How can a small protein hold on to a surface where hydrophobic side chains sit among charges and polar groups, beside an exposed strand edge? Covering carbon is generally favorable, but each polar group taken out of water needs a new partner. That is the problem posed by this site on an SMP-30/Gluconolactonase/LRE-like region domain-containing protein from Pseudomonadota.

The target sequence: MLSIDQLEFTGRELSRPECVLATRSGHLYTADARGGVAVIYPDGRTCLLAHRTESPWLIPNGIALMPDGTFLLAHLGNTSGGVFQLDGHGALKPFLEEVDGIPLPPTNFVGRDHKGNIWITVSTRQHPRHQAARADVADGFIVRIDEQGARIAAEGLGYTNECVVDPAGKHLFVNETFARRTSRFKLAENGTLTRTRNRHGVRPGRFS

The starting binder, a 70-residue miniprotein: SNEIIVDVDPDDDDEVLEYLPNLLFKQLIDIARAEGLDSVAEVLKRVEVRIRTKNPKARRVMEEFVESMR

Co-folded model of the target and the binder:
């Protein structure tokens, strides 16, 4: 369909871009290590929307666009996490800093499903996070936010990364980076996630 | 393990197939970074992608996607 003659380069002067969002209007948004979101306009111009502070701390990773035009940013810190909301003027406020009374560990991803529920992934509970860069750590988890509030919806994940809910709202798929799998959960209307495979050591051919 | 396991729901294969290739691609990129490899193609030389599905259409789409990245 497209040929190489139709390709254009865009996204100049970016700093550690992560999690690119594209819209039908041709706008692109990506996390930027300067503490915010780089906006790439259809004409290729770029603009940094960032929280500016003398002591920068925010490490944006996953991002989500909210209906009001603000962004949710997953903070993937070395020892801390959380989700923060950035408005169009660069003002930053907490969106979720704890769940079940526990401060969020380094937070990998945040996204919205088609019903407007918020899904947040926490890579690991290890401190520091790099201790989970191996196949035998399974303490990552998924947070759901709906009209009833925020809660841990699934746990026992091997370095929880990006996730997506299908348009019908029947399944959640999630990458487990260091466990080397893309897992599927059945998603109930009440928000309950049920893994469709036994994650406690069932291997190919054991019960085939 | 030398495998990446990808589960595909046979009942919702068309909707999943809009998103699952991109999610797998992200997984392969993350593995390439963690292993210091230059490309997804280099990951696929070392790691087998195993598509778990009973749906022939889903298997074909996902396997063709993986092959396109080799």

All structures and binding changes here are computed predictions, not measurements. Residues numbered above 70 belong to the target, and lower numbers belong to the binder unless stated otherwise.

At the start, the binder's first strand pairs with the backbone of target Arg180 and Thr182. Its first helix lies across Val164, Pro167, Phe173 and Asn175 and extends to Phe178.

## Mutant 1: position 20

Leu20 rests against target Phe173, so what happens when Leu20Phe offers that ring an aromatic neighbor? Predicted affinity falls, and the mutant has no reliable bound structure. A rigid ring may fit this space less well than the smaller leucine.

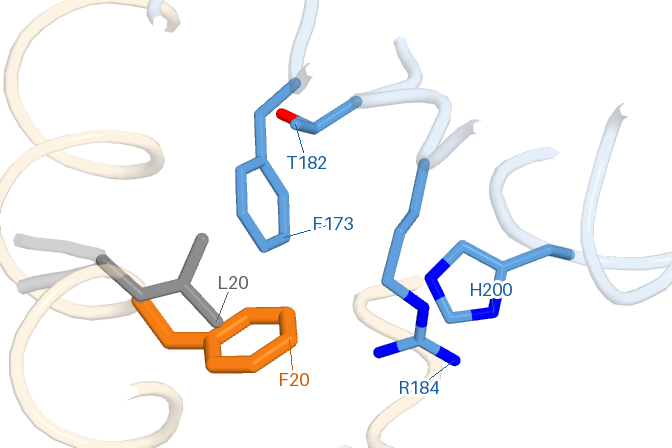
Leu20Phe near target Phe173, Thr182 and Arg184, with the old side chain gray, the new one orange and target residues blue. Throughout, dashed lines are the polar contacts of just the one model drawn; a bond that most other predictions lack is treated as absent in the text.

## Mutant 2: positions 6, 15, 27 and 50

Val6 contacts Thr182, Glu15 contacts Pro167 and Gln27 contacts Asn175, while Arg50 has no lasting partner. What do Val6Ser, Glu15Trp, Gln27Tyr and Arg50Lys do together? They bring a steep fall in predicted affinity, leaving the binder's placement uncertain. The new rings could crowd the helix face, though no single substitution can be blamed.

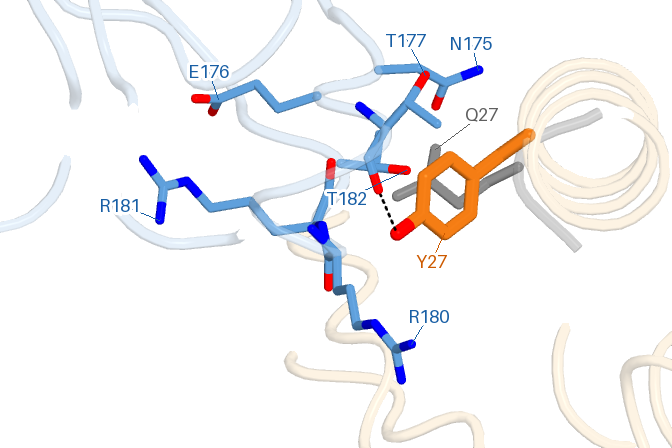
Gln27Tyr beside target Asn175, Arg181 and Thr182.

## Mutant 3: positions 3, 6, 20 and 23

Glu3 grazes Arg180, Val6 meets Thr182, Leu20 meets Phe173, and Leu23 nestles among Glu162, Phe173, Asn175 and Thr182. How does the site respond to Glu3Arg, Val6His, Leu20Gln and Leu23Phe? Predicted affinity falls sharply, and no convincing complex emerges. Replacing both leucines plausibly disrupts the hydrophobic center of the interface, but the strand changes may contribute.

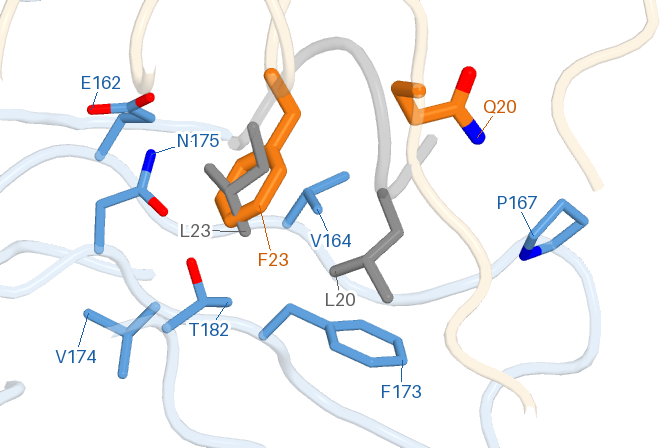
Leu23Phe and Leu20Gln with target Glu162, Val164, Phe173 and Asn175.

## Mutant 4: positions 27 and 31

Gln27 lies against Asn175, and Ile31 only brushes Arg180. What follows from Gln27Asn and Ile31Gln? Predicted affinity rises greatly, and this becomes the best design so far, with both substitutions carried forward.

Asn27 keeps the Asn175 contact and hydrogen-bonds to Thr182 and the Arg181 backbone, while Gln31 bonds to the Thr177 backbone. The binder shifts, bringing Arg52 against His200 and breaking the salt bridge from Lys26 to target Glu18. Amides both donate and accept hydrogen bonds, and these probably have suitable reach for this polar patch, though their shares of the gain are unknown.

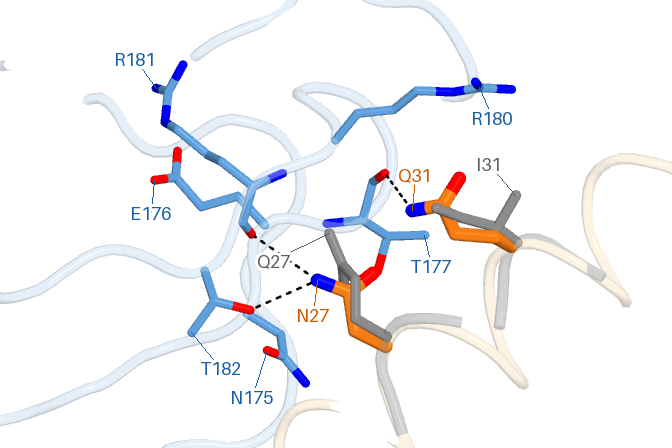
Gln27Asn and Ile31Gln with target Asn175, Thr177, Arg181 and Thr182.

## Mutant 5: positions 27 and 30

With Asn27 bonded to Arg181 and Thr182, and Asp30 to Asn161, what is the effect of Asn27Lys and Asp30Asn? The fall in predicted affinity is large, and the binding arrangement is unresolved. Lysine is long, positive and unable to accept hydrogen bonds, making it the likelier cause, although Asp30Asn is not tested separately.

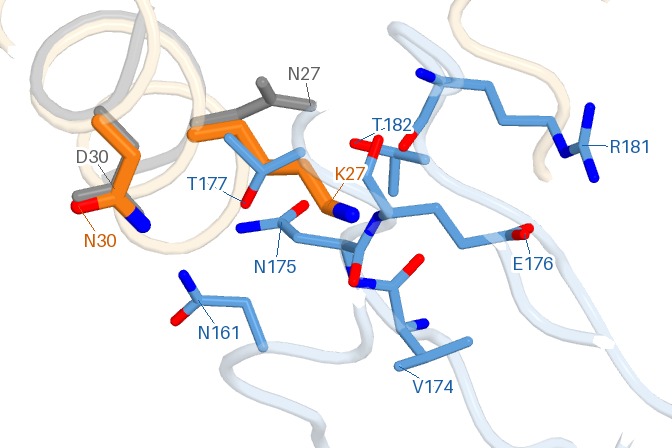
Asn27Lys and Asp30Asn laid onto the earlier design's pose, near target Asn161, Asn175 and Thr182.

## Mutant 6: position 61

Val61, in the third helix, makes no regular contact with the target. What does Val61Glu do? Predicted affinity falls a long way. Glu61 merely skims target Met1, but the binder moves: despite some new contacts, Val6 leaves Thr182, and Asp7 loses its backbone pairing with Thr182 and its salt bridge to Arg184. The added charge may disturb the binder's own packing and so displace its strand.

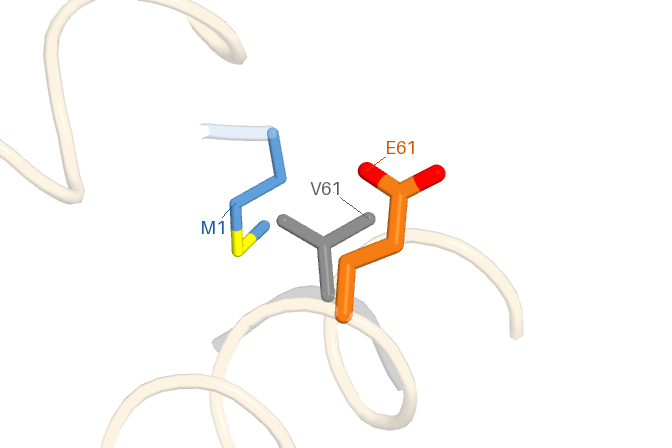
Val61Glu near target Met1, with the old binder laid onto the new pose.

## Mutant 7: positions 27 and 31

Asn27 bonds to Thr182 and the Arg181 backbone, and Gln31 to the Thr177 backbone. How do Asn27Tyr and Gln31Glu compare? Predicted affinity falls heavily, with no dependable structure to inspect. Tyrosine may be too bulky, and charged glutamate cannot donate a hydrogen bond as glutamine does; either could matter.

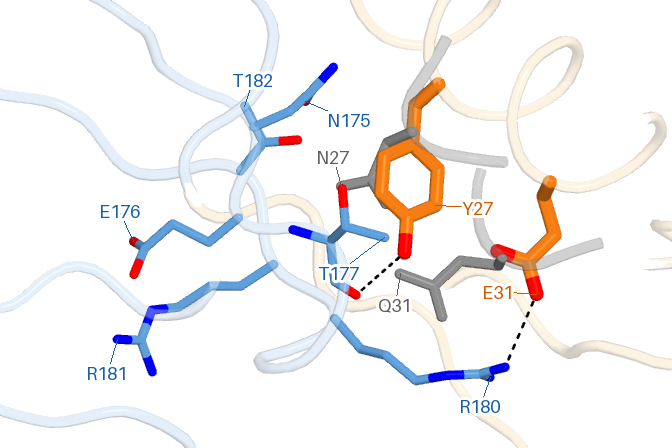
Asn27Tyr and Gln31Glu beside target Asn175, Thr177 and Arg180.

## Mutant 8: position 19

Tyr19 leans on Val164 and Pro167. What happens when Tyr19Leu removes its ring? Predicted affinity rises, so Leu19 joins the best design so far. It lies against Asp166 in a shifted complex, where Lys26 loses its bond to Asn161, Arg52 leaves His200, and Asp30 nears the like charge of Glu162. These contacts do not readily explain the gain; perhaps a smaller side chain lets the helix settle more comfortably.

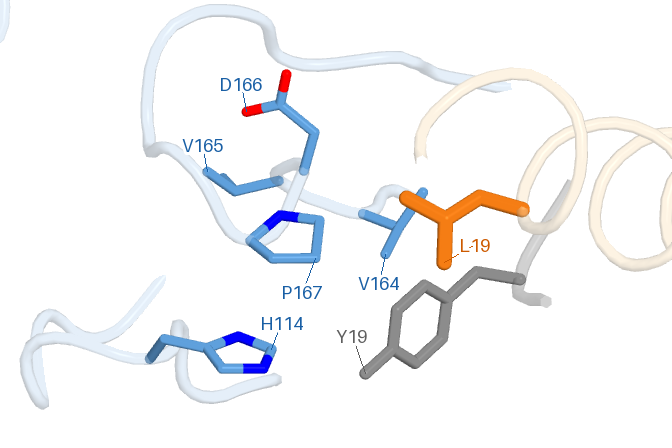
Tyr19Leu with target Val164, Asp166 and Pro167.

## Mutant 9: positions 9, 27, 30 and 35

Asp9 and Glu35 form salt bridges with Arg184 and Arg180 respectively, Asn27 bonds to Asn175, Arg181 and Thr182, and Asp30 bonds to Asn161. Where do Asp9Pro, Asn27Ile, Asp30Pro and Glu35Leu lead? To a large fall in predicted affinity and no trustworthy placement. None of the new side chains can make those polar interactions, and proline at 30 may also distort the helix.

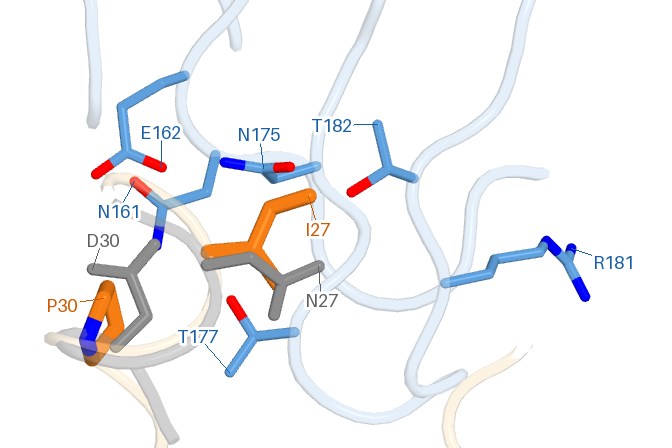
Asn27Ile and Asp30Pro laid onto the earlier design's pose, near target Asn161, Glu162 and Asn175.

## Mutant 10: positions 5, 9, 13 and 54

Ile5 pairs through its backbone with Arg180 and Thr182, Asp9 forms a salt bridge with Arg184, and Asp13 and Lys54 lack steady partners. What comes of Ile5Val, Asp9Glu, Asp13Ser and Lys54Ser? Predicted affinity rises, and all four enter the best design so far.

Val5 preserves the pairing, Glu9 now touches Asn198, and neither serine engages the target. As the binder shifts, Leu19 reaches Phe173, Leu23 reaches Val164, and Asp7 trades its backbone bond with Thr182 for one with Arg184. Fuller hydrophobic packing may explain the gain, which cannot be assigned to one substitution.

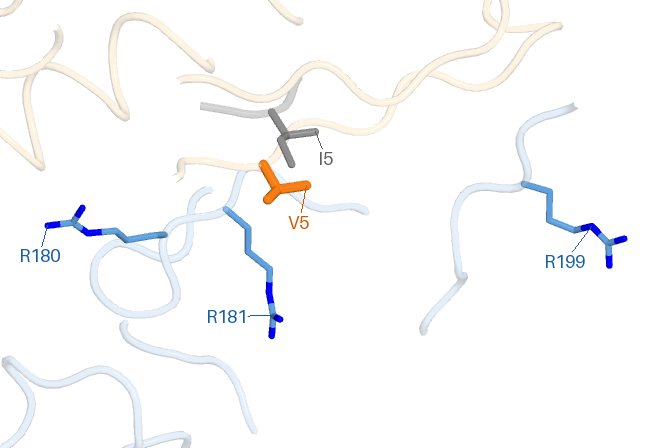
Ile5Val beside target Arg180, Arg181 and Arg199.

## Mutant 11: position 29

Ile29 makes only glancing contact with target Pro17. What does trimming it through Ile29Val do? Predicted affinity holds about level, and the substitution is not kept. The binder shifts and Val29 has no consistent target contact, suggesting that the missing carbon contributes little.

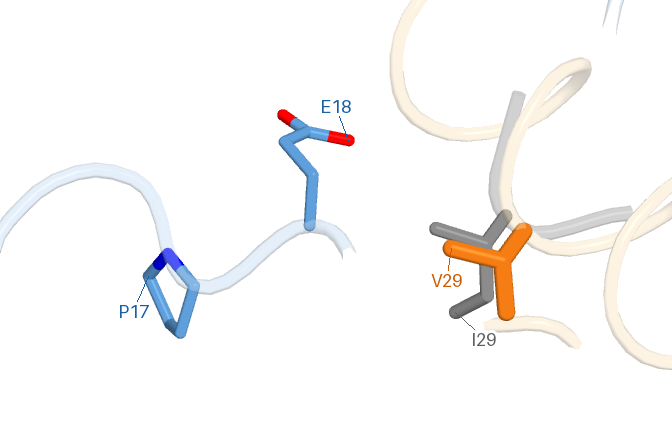
Ile29Val near target Pro17 and Glu18.

## Mutant 12: positions 3 and 20

Glu3 brushes Arg180, while Leu20 sits against Phe173. How does a mutant with Glu3Asp and Leu20His fare? Its predicted affinity falls. Asp3 stays peripheral, and His20 exchanges the Phe173 contact for a hydrogen bond to Arg184. New contacts appear elsewhere, but Leu23 leaves Glu162 and Asn175, and Asn27 loses its bond to Arg181. The added polar interactions apparently do not repay the disruption at the center.

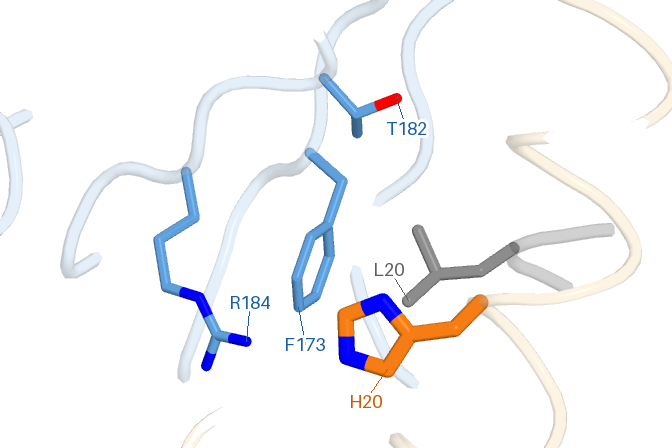
Leu20His with target Phe173, Thr182 and Arg184.

## Mutant 13: positions 7, 16, 20 and 30

Asp7 bonds through its backbone to Arg184, Val16 contacts Asp166 and Phe173, Leu20 contacts Phe173, and Asp30 bonds to Asn161 near Glu162. What results from Asp7Asn, Val16Ile, Leu20Ala and Asp30Gln? Predicted affinity falls steeply. Ile16 keeps its partners, Gln30 still bonds to Asn161, and Lys26 gains a salt bridge to Glu162. However, Asn7 scarcely reaches Arg184, Ala20 loses Phe173, and Val5 loses its strand pairing. Those losses probably dominate.

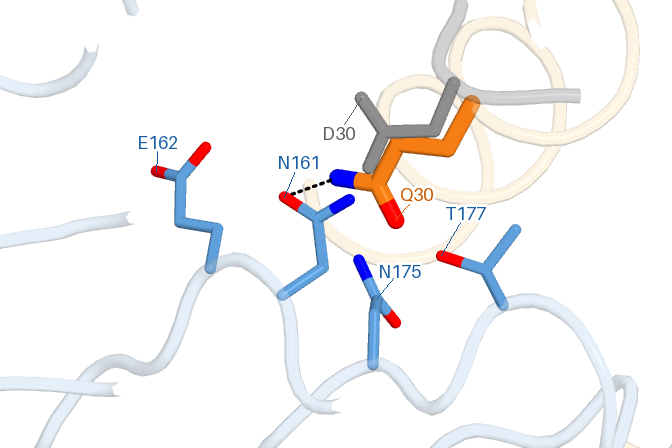
Asp30Gln beside target Asn161 and Glu162.

## Mutant 14: positions 16, 24, 27 and 50

Val16 touches Asp166 and Phe173, Leu24 grazes Thr182, Asn27 bonds to Arg181 and Thr182, and Arg50 now rests on Arg206. What about Val16Ile, Leu24Phe, Asn27Ser and Arg50Phe? A large fall in predicted affinity follows, even though Asp7 gains contacts. Ile16 moves to His171, neither phenylalanine finds a steady partner, and Ser27 only skims Asn175. Serine may be too short to replace asparagine's bonds, one of several possible causes.

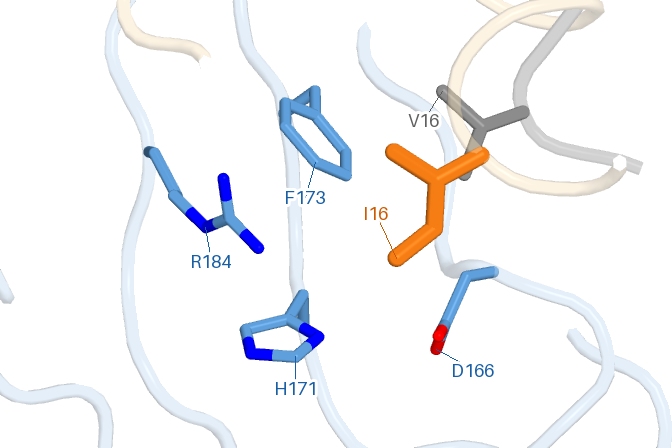
Val16Ile near target Asp166, His171 and Phe173, with the old binder laid onto the new pose.

## Mutant 15: positions 3, 10, 15 and 61

Glu3 lightly touches Arg180, Glu15 lies on Pro167, and Pro10 and Val61 have no stable target contact. How do Glu3Arg, Pro10Ser, Glu15Pro and Val61Glu affect the design? Predicted affinity falls. Contacts at these positions hardly change, although Gln31 gains a bond to Arg180 and Leu23 loses Glu162. Val61Glu is a suspect, given its earlier effect alone, but is not isolated here.

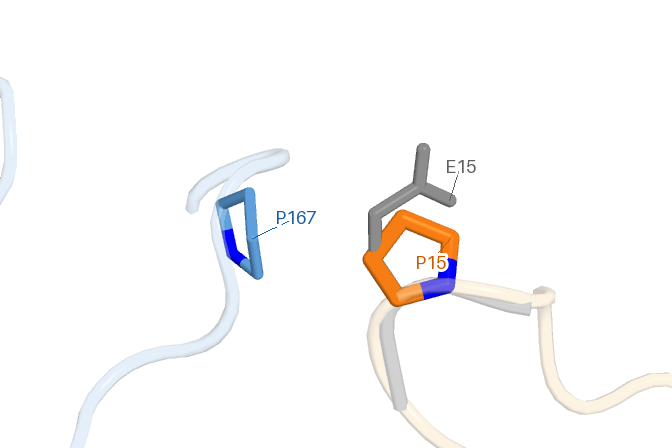
Glu15Pro beside target Pro167.

## Mutant 16: positions 7 and 53

The backbone of Asp7 bonds to Arg184, and Thr53 just reaches Arg206. What happens with Asp7Leu and Thr53Asn? Predicted affinity falls sharply, and the binder cannot be placed with confidence. Leucine has the same backbone groups, so that bond alone does not explain the result. A polar, negative side chain may suit this arginine-rich neighborhood better.

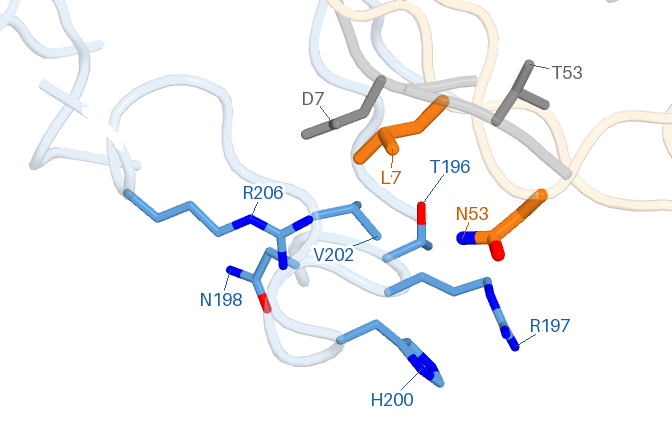
Asp7Leu and Thr53Asn with target Arg197, Asn198, His200 and Arg206.

## Mutant 17: position 27

Asn27 touches Asn175 and bonds to Arg181 and Thr182. What does Asn27Leu, similar in shape but nonpolar, do? Predicted affinity falls. Leu27 fits against Asn175 and Arg181, and Gln31 gains a bond to Arg180, but asparagine's hydrogen bonds are gone. As a lone substitution, this is the clearest sign that the amide's polarity matters.

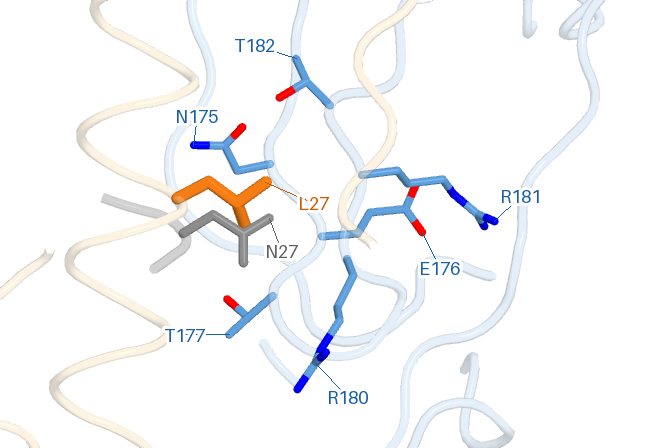
Asn27Leu among target Asn175, Arg181 and Thr182.

## Mutant 18: positions 6, 16, 27 and 54

Val6 skims Thr182, Val16 contacts Asp166 and Phe173, Asn27 bonds to Arg181 and Thr182, and Ser54 has no regular partner. What do Val6Gln, Val16Trp, Asn27Ser and Ser54Asn produce? The fall in predicted affinity is large, with no clear binding arrangement. Crowding by tryptophan and loss of the amide at 27 are both plausible reasons.

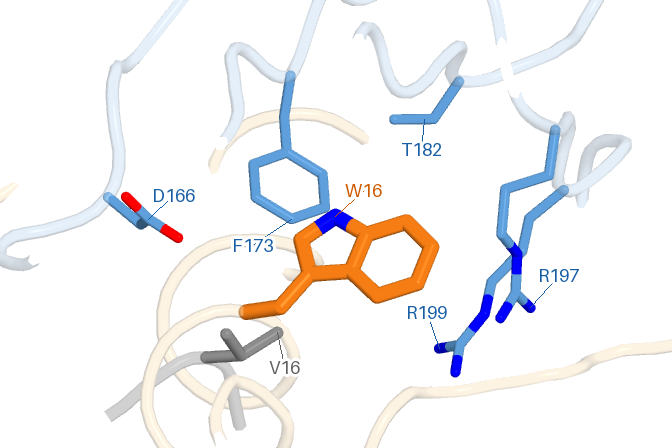
Val16Trp near target Asp166, Phe173 and Thr182.

## What this target wants

Mutant 10 is the best design overall, with a confidently modelled interface and predicted affinity far above the start. It carries Ile5Val, Asp9Glu, Asp13Ser, Tyr19Leu, Gln27Asn, Ile31Gln and Lys54Ser.

Its sequence: SNEIVVDVEPDDSDEVLELLPNLLFKNLIDQARAEGLDSVAEVLKRVEVRIRTSNPKARRVMEEFVESMR

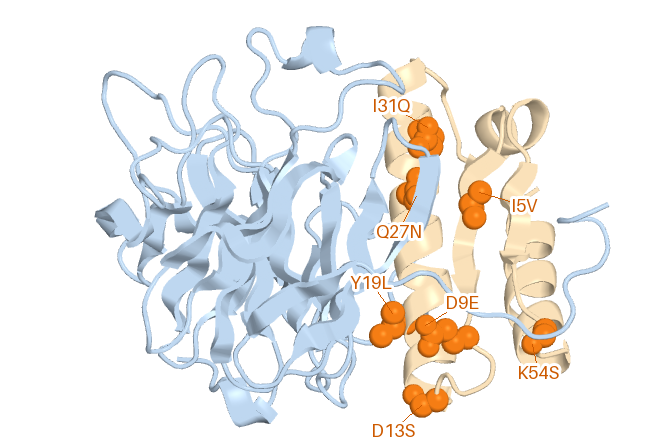
The whole final complex, with the target pale blue, the binder pale orange and side chains that differ from the start as orange spheres.

The predictions favor a binder that pairs a strand with target Arg180 and Thr182, here through the backbone of Val5, and lays medium-sized aliphatic side chains around Phe173. Val16, Leu19, Leu20 and Leu23 form that patch, with leucine preferred to the aromatic residues tried at 19 and 20.

Farther along the helix, they favor hydrogen-bonding amides. Asn27 reaches Thr182 and the Arg181 backbone, and Gln31, never tested alone, reaches the Thr177 backbone. Salt bridges line the rim, from Asp12 to Arg184, Glu35 to Arg180 and Arg33 to target Glu18, although their individual worth is untested.

The predictions argue against replacing Asn27 or Leu20, and against putting glutamate at 61, even though valine there makes no steady target contact. More tentatively, since these changes come only in combinations, they disfavor large rings at 16 and 23, proline at 30 and the loss of Asp7.